Side-chain substitutions in a nanobody directed at an MmcQ/YjbR family protein

The target is an MmcQ/YjbR family DNA-binding protein.

Target sequence: MTGDEIRKIAFKIASQLPKSELDYPFGEDIPVFKVLGKVFMLSFDLQGQKVINLKVQPEHGEMLRDVYPSIRVGYHMNKRHWISVYEAEQIDANFIQDLVETSYELVSKTLTKAQKQILAIHQHT

Starting nanobody, numbered sequentially along the chain, as is the target: QVQLVESGGALVQPGGSLRLSCAASGFTIRDYRFRWYRQAPGKEREWVAGINVSIGTTSYEDSVEGRFTISRDDARNTVYLQMNSLKPEDTAVYYCAAADKFYTIFVPAYWGQGTQVTVSS

All structures and binding outcomes here are computed predictions, not measurements.

1. For Arg33Asn/Thr58Pro, the predicted effect on binding is strongly unfavorable relative to the starting design, which serves as the baseline. Binder Arg33, in CDR1, lies against target Asp98, forms a salt bridge with it and hydrogen-bonds to target Thr102, while binder Thr58, in CDR2, only grazes target Gln97. The mutant cannot be placed reliably on the target. Asparagine lacks the reach and charge of arginine, and proline constrains the backbone, so either substitution could be responsible. Neither is kept.

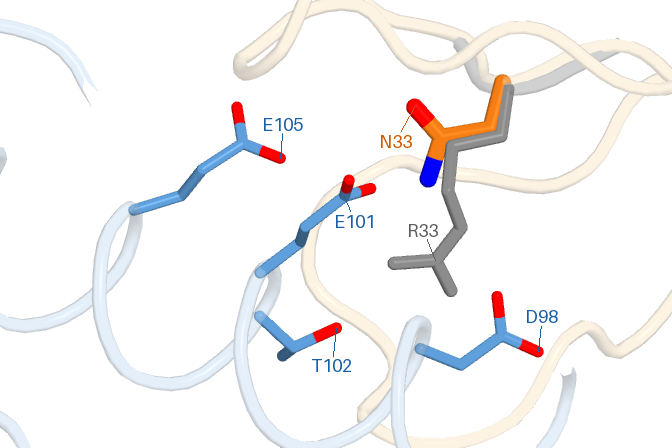
Arg33Asn overlaid on the baseline pose near target Asp98, Glu101, Thr102 and Glu105, with the old side chain gray, the new one orange and target residues blue. Here and below, any dashes link polar atoms that lie close in one sampled model; the discussion ignores those that don't recur across predictions.

2. Next to the baseline, the Ile55His mutant is predicted to bind the target far worse. Binder Ile55, in CDR2, nestles among target Leu17, Pro18, Glu101, Tyr104 and Glu105, and with histidine in its place no dependable binding mode emerges. A flat, polar ring probably fits poorly on a surface formed by nonpolar groups and the carbon stems of glutamates. Isoleucine stays.

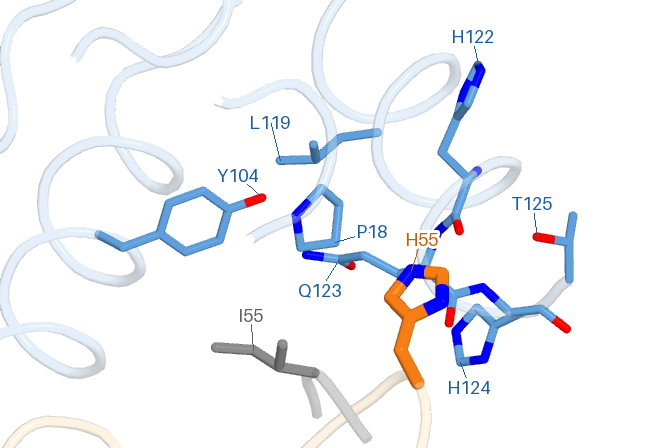
Ile55His overlaid on the baseline pose, with target Pro18, Tyr104, Leu119 and His122 through Thr125.

3. Following Ile55Met/Ile105Phe, the complex is predicted to be much less stable, and its geometry becomes uncertain. In the baseline, binder Ile55 occupies the patch around target Tyr104, and binder Ile105, in CDR3, rests on target Met63, Leu64 and Phe95. Both replacements are nonpolar, which suggests a problem of shape: methionine is longer and more flexible, and phenylalanine is bulkier. Their effects cannot be separated, and the baseline stands.

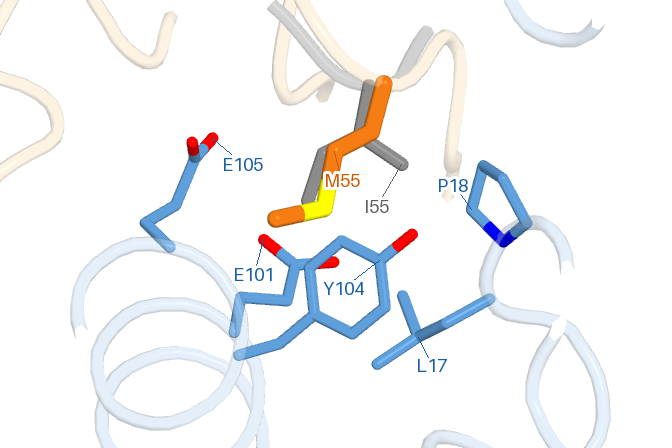
Ile55Met beside target Leu17, Pro18, Glu101, Tyr104 and Glu105.

4. In the model, Tyr103Phe/Thr104Asn appears to leave the nanobody far worse at binding. In the baseline CDR3, Tyr103 contacts target His60 and Met63 and makes a backbone hydrogen bond to target Thr102, while binder Thr104 sits against target Val56, Leu64 and Leu99. The mutant has no trustworthy pose to inspect. An amide may be ill suited to those aliphatic neighbors, although loss of the tyrosine hydroxyl could also matter. Both substitutions are dropped.

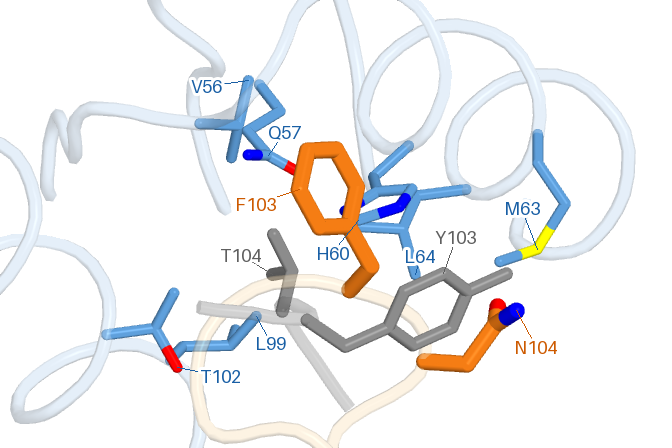
Tyr103Phe/Thr104Asn overlaid on the baseline pose, among target Val56, His60, Met63, Leu64, Leu99 and Thr102.

5. For Lys101Pro/Ile105Ser, the prediction comes to this: the mutant binds far worse. Binder Lys101, in CDR3, lies along target Glu105 and pairs with its charge, and binder Ile105 covers target Met63, Leu64 and Phe95. No convincing arrangement is found for the mutant. Proline removes the charge and restricts the loop, while serine gives up most of a nonpolar side chain, and either could account for the loss. The baseline is unchanged.

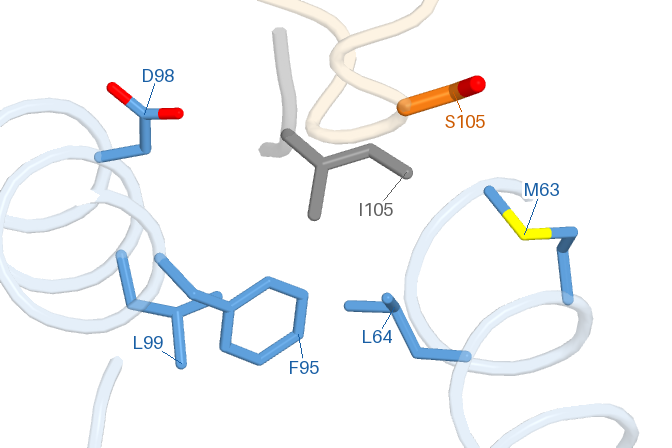
Ile105Ser overlaid on the baseline pose, with target Met63, Leu64, Phe95, Asp98 and Leu99.

6. The Thr57Val/Ile105Thr mutant is expected to engage the target about as strongly as the baseline does. In CDR2, valine loses the hydrogen bond from Thr57 to target Glu101 and only brushes the surface. Binder Thr105 keeps contact with target Phe95 but releases Met63 and Leu64, and binder Arg33 gains a hydrogen bond to the backbone of target Asp98. The lost contacts thus seem either dispensable or compensated. The pair is not carried forward.

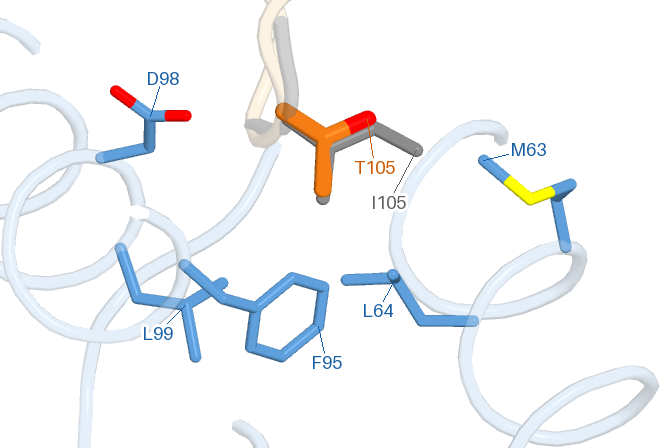
Ile105Thr with target Met63, Leu64, Phe95, Asp98 and Leu99.

7. For Ile55Leu/Phe106His, the computed verdict on binding is favorable. Binder Leu55 keeps contact with target Glu101, Tyr104 and Glu105, though not with Leu17 or Pro18. In CDR3, Phe106 makes a backbone hydrogen bond to target Asp98, whereas His106 settles against target Asn94 and Phe95, where a polar ring plausibly suits an amide and an aromatic neighbor. Elsewhere, binder Tyr103 gains contact with target Gln57, while binder Asn52 and Tyr103 give up hydrogen bonds to target Glu105 and Thr102, respectively. The gain cannot be assigned to either substitution alone, and both enter the baseline.

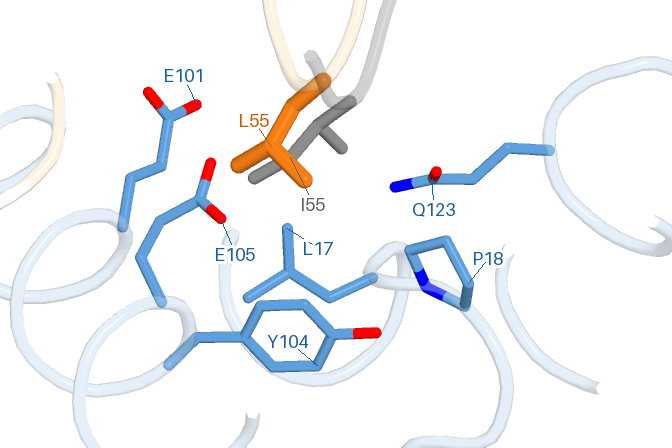
Ile55Leu among target Leu17, Pro18, Glu101, Tyr104, Glu105 and Gln123.

8. Next to this baseline, Thr58Gln/Tyr103Arg is predicted to bind about equally well. Binder position 58 skims target Gln97 with either side chain. Binder Arg103 still leans on target His60, but lacks the tyrosine's contact with target Gln57 and its hydrogen bond to target Glu59. The long arginine side chain may stand in adequately for the ring against the histidine. Neither substitution is adopted.

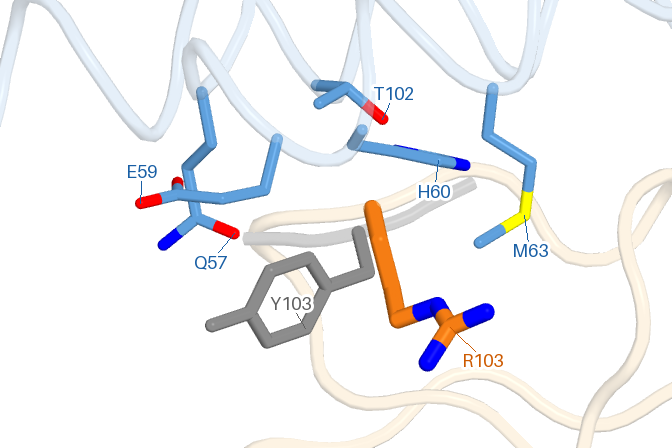
Tyr103Arg with target Gln57, Glu59, His60, Met63 and Thr102.

9. Following Asn52Ser, the modelled complex is much less stable. Binder Asn52, in CDR2, hydrogen-bonds to target Glu101, which the shorter serine scarcely reaches. Binder Thr57 also loses its bond to that glutamate, and binder Leu55 comes away from target Tyr104 and Glu105. A new salt bridge from binder Arg33 to target Glu101 does not make up the difference. Asparagine appears to seat the surrounding loop, and it is retained.

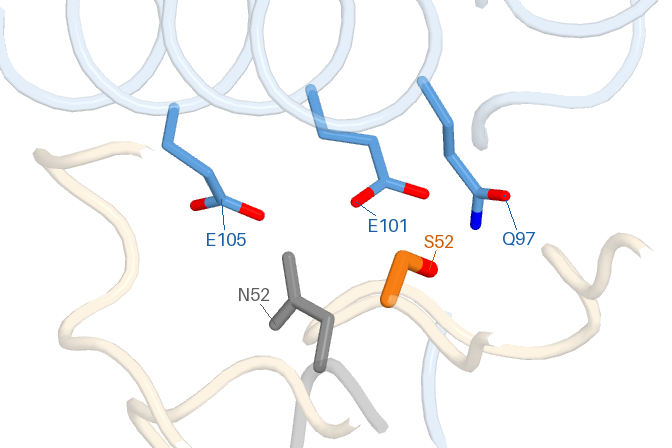
Asn52Ser facing target Gln97, Glu101 and Glu105.

10. In the model, Pro108Leu appears to leave the nanobody better at binding. Pro108, in CDR3, has no persistent contact with the target, whereas leucine reaches target Met63. Binder Arg33 adds a salt bridge to target Glu101, and binder Arg35, in CDR1, closes on target Asn94 and hydrogen-bonds to its backbone, although binder Tyr103 leaves target Gln57. The benefit may come from the new nonpolar contact, from freeing the backbone of proline's constraint, or from both. Leu108 joins the baseline.

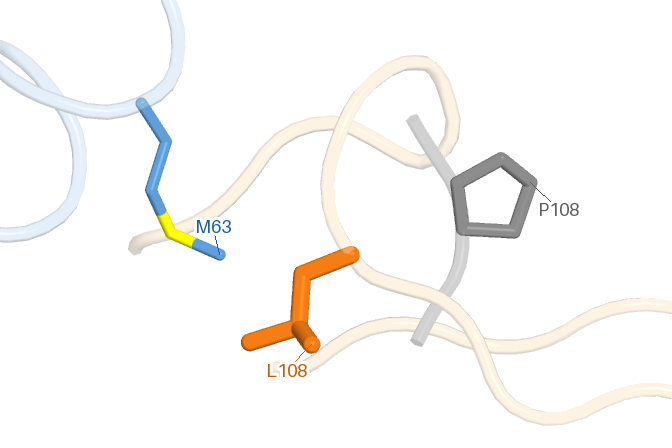
Pro108Leu beside target Met63, with the earlier binder overlaid on the new pose.

11. The Thr58Ile/Val107Ile mutant is predicted to engage the target more strongly than the baseline does. Binder Val107, in CDR3, touches target Met63, Leu64 and Tyr68, and isoleucine extends this footprint to target His60 and Val67. Binder Ile58 makes no lasting contact, losing even the threonine's light touch on target Gln97. Fuller coverage of a largely nonpolar patch by Ile107 is a plausible explanation, but neither substitution is tested alone. Both are carried forward.

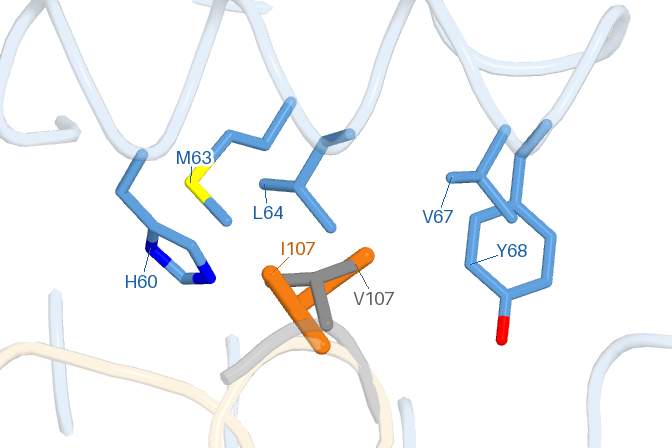
Val107Ile with target His60, Met63, Leu64, Val67 and Tyr68.

12. For Lys101Arg/His106Phe, the predicted effect on binding is unfavorable. Binder Arg101 preserves the salt bridge to target Glu105 but lacks the backbone hydrogen bond that Lys101 now makes to target Thr102. Binder Phe106 lies against target Asn94, Phe95 and Asp98, yet its ring cannot reproduce the histidine's hydrogen bond to target Asp92. Binder Arg33 also loses its bridge to target Glu101, and binder Arg35 its bond to the backbone of target Asn94. Added packing seems not to repay these polar losses, whichever substitution causes them. The baseline stands.

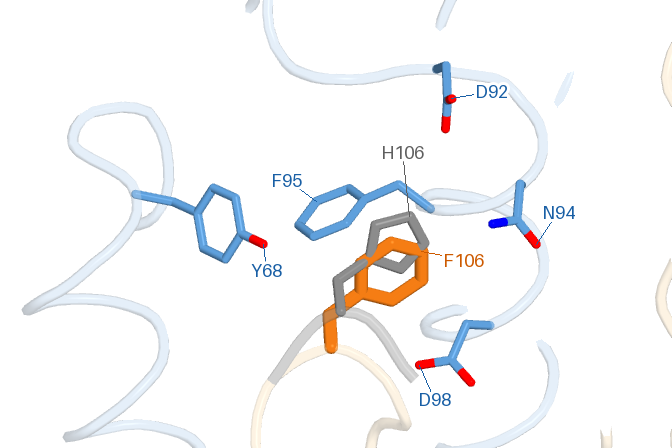
His106Phe among target Tyr68, Asp92, Asn94, Phe95 and Asp98.

13. With Phe102Gln, the upshot is far weaker predicted binding. Binder Phe102, in CDR3, spreads its ring across target Gln57, Glu105 and Leu106. Glutamine retains only the backbone hydrogen bond to target His60, and binder Thr104 loses a hydrogen bond to the same histidine. A flexible amide is apparently no replacement for a broad, rigid, nonpolar face, which may also steady the adjoining loop. Phenylalanine remains.

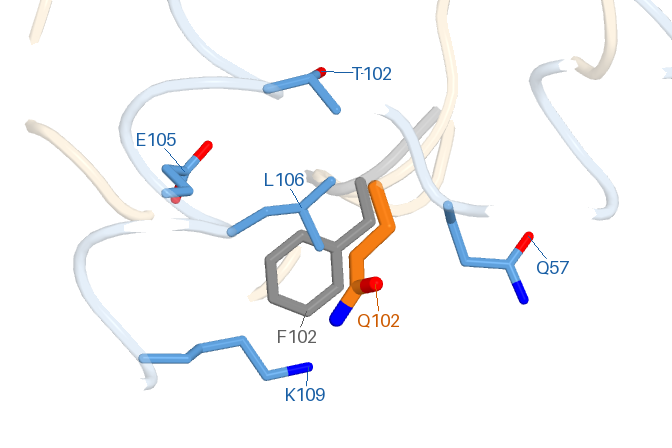
Phe102Gln with target Gln57, Thr102, Glu105, Leu106 and Lys109.

14. The Ala99Val mutant is expected to engage the target less strongly than the baseline does. Neither residue at this CDR3 position keeps contact with the target, so direct contacts do not explain the result. Elsewhere, binder Arg33 loses its bridge to target Glu101, and binder Phe102 and His106 withdraw from target Gln57 and Asn94, respectively. The branched side chain may crowd the base of the loop and shift it. Alanine is kept.

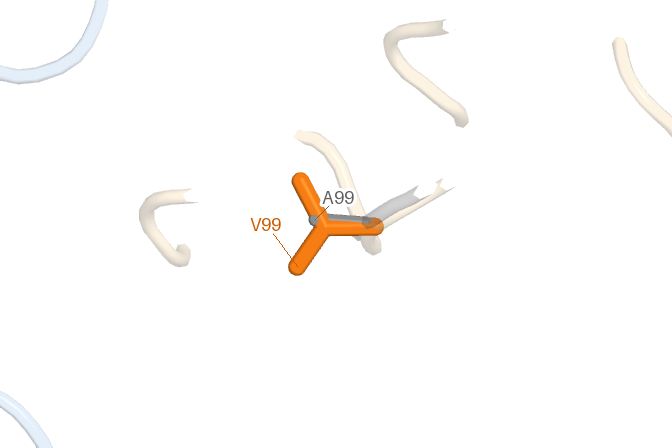
Ala99Val in the binder, with no target residue near enough to be drawn.

15. For Arg33Gln/Leu55Val, the computed verdict on binding is strongly unfavorable. Binder Gln33 hydrogen-bonds to target Asp98 but forfeits the arginine's salt bridges to target Asp98 and Glu101 and its bond to target Thr102. Binder Val55 touches target Leu17 and Tyr104, missing the glutamates that leucine reaches. Binder Arg35 also loses its hold on target Asn94 and Asp98, though binder Trp47 and His106 gain hydrogen bonds to that asparagine. Lost charge pairing and a shorter nonpolar side chain may both contribute, and the pair is discarded.

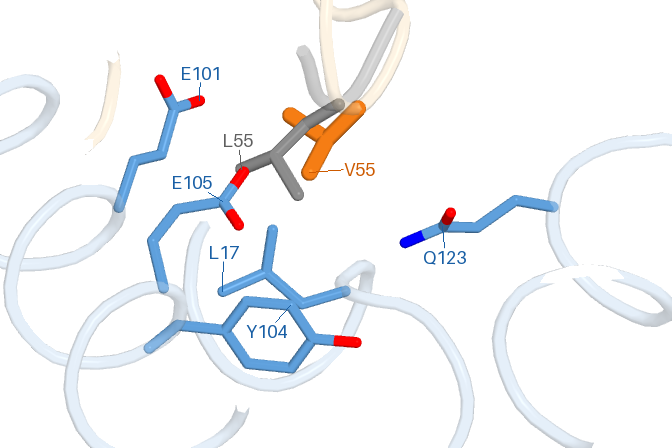
Leu55Val in the Arg33Gln/Leu55Val mutant, with target Leu17, Glu101, Tyr104, Glu105 and Gln123.

16. Next to the baseline, Leu55Val/Tyr103Ser is predicted to bind far worse. Binder Val55 again exchanges target Glu101 and Glu105 for Leu17. Binder Ser103 makes a backbone hydrogen bond to target Thr102 but no longer covers target His60. Binder Arg35 leaves target Asn94 and binder Asn52 loses its bond to target Glu105, while binder Leu108 gains contact with target His60 and Met63. Valine's presence in both this mutant and the preceding one casts suspicion on it, but it is never tested alone. The baseline is unchanged.

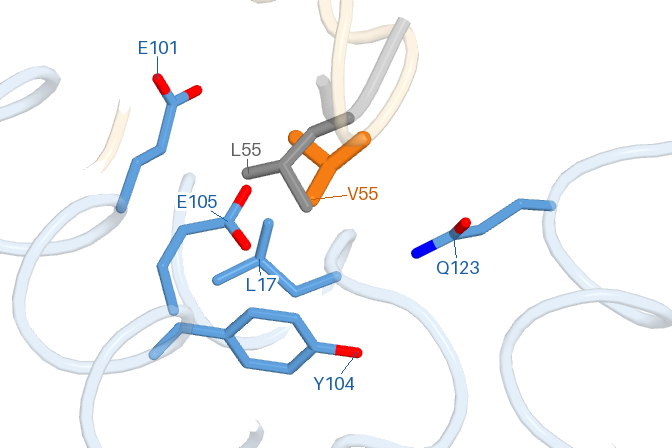
Leu55Val in the Leu55Val/Tyr103Ser mutant, with target Leu17, Glu101, Tyr104, Glu105 and Gln123.

The best design of the series carries Ile55Leu/Thr58Ile/Phe106His/Val107Ile/Pro108Leu. It is predicted to bind far better than the starting nanobody, and its interface is modelled with confidence.

Final sequence: QVQLVESGGALVQPGGSLRLSCAASGFTIRDYRFRWYRQAPGKEREWVAGINVSLGTISYEDSVEGRFTISRDDARNTVYLQMNSLKPEDTAVYYCAAADKFYTIHILAYWGQGTQVTVSS

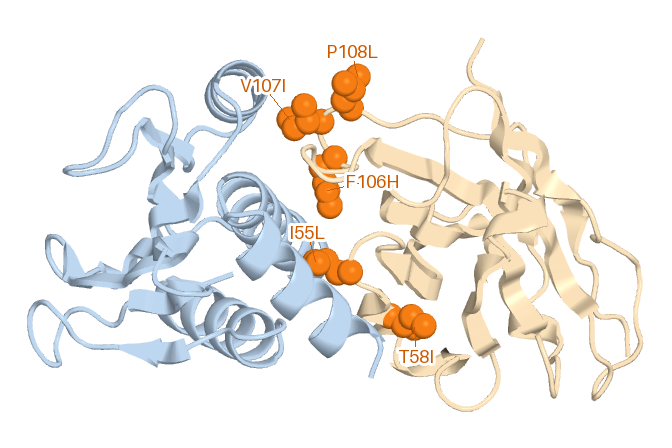
The whole final complex, with the target pale blue, the binder pale orange and side chains that differ from the start shown as orange spheres.

The predictions favor a binder that meets the target's acidic helical face, formed by Asp98, Glu101 and Glu105, with positive charges and hydrogen-bond donors. Binder Arg33, Arg35 and Lys101 supply the salt bridges, and Asn52, Ser54 and Thr57 add hydrogen bonds. Beside this polar network, the models favor leucine at binder position 55 against target Tyr104, and phenylalanine at binder position 102 against target Leu106. The evidence is most direct for positions 52, 55 and 102, where serine, histidine and glutamine, respectively, each cause a large predicted loss on their own.

Along the rest of CDR3, the favored pattern is a large side chain at 103 and threonine at 104 against target His60, histidine at 106 near target Asp92, and isoleucine at 107 on the patch around target Leu64, although these preferences rest on paired substitutions. Leucine is preferred to proline at binder position 108, perhaps for loop shape, since it has no steady target contact in the final model. Binder position 58 accepts several side chains. The predictions argue against enlarging binder Ala99 and, less directly, against removing the positive charges or shortening the side chain at position 55.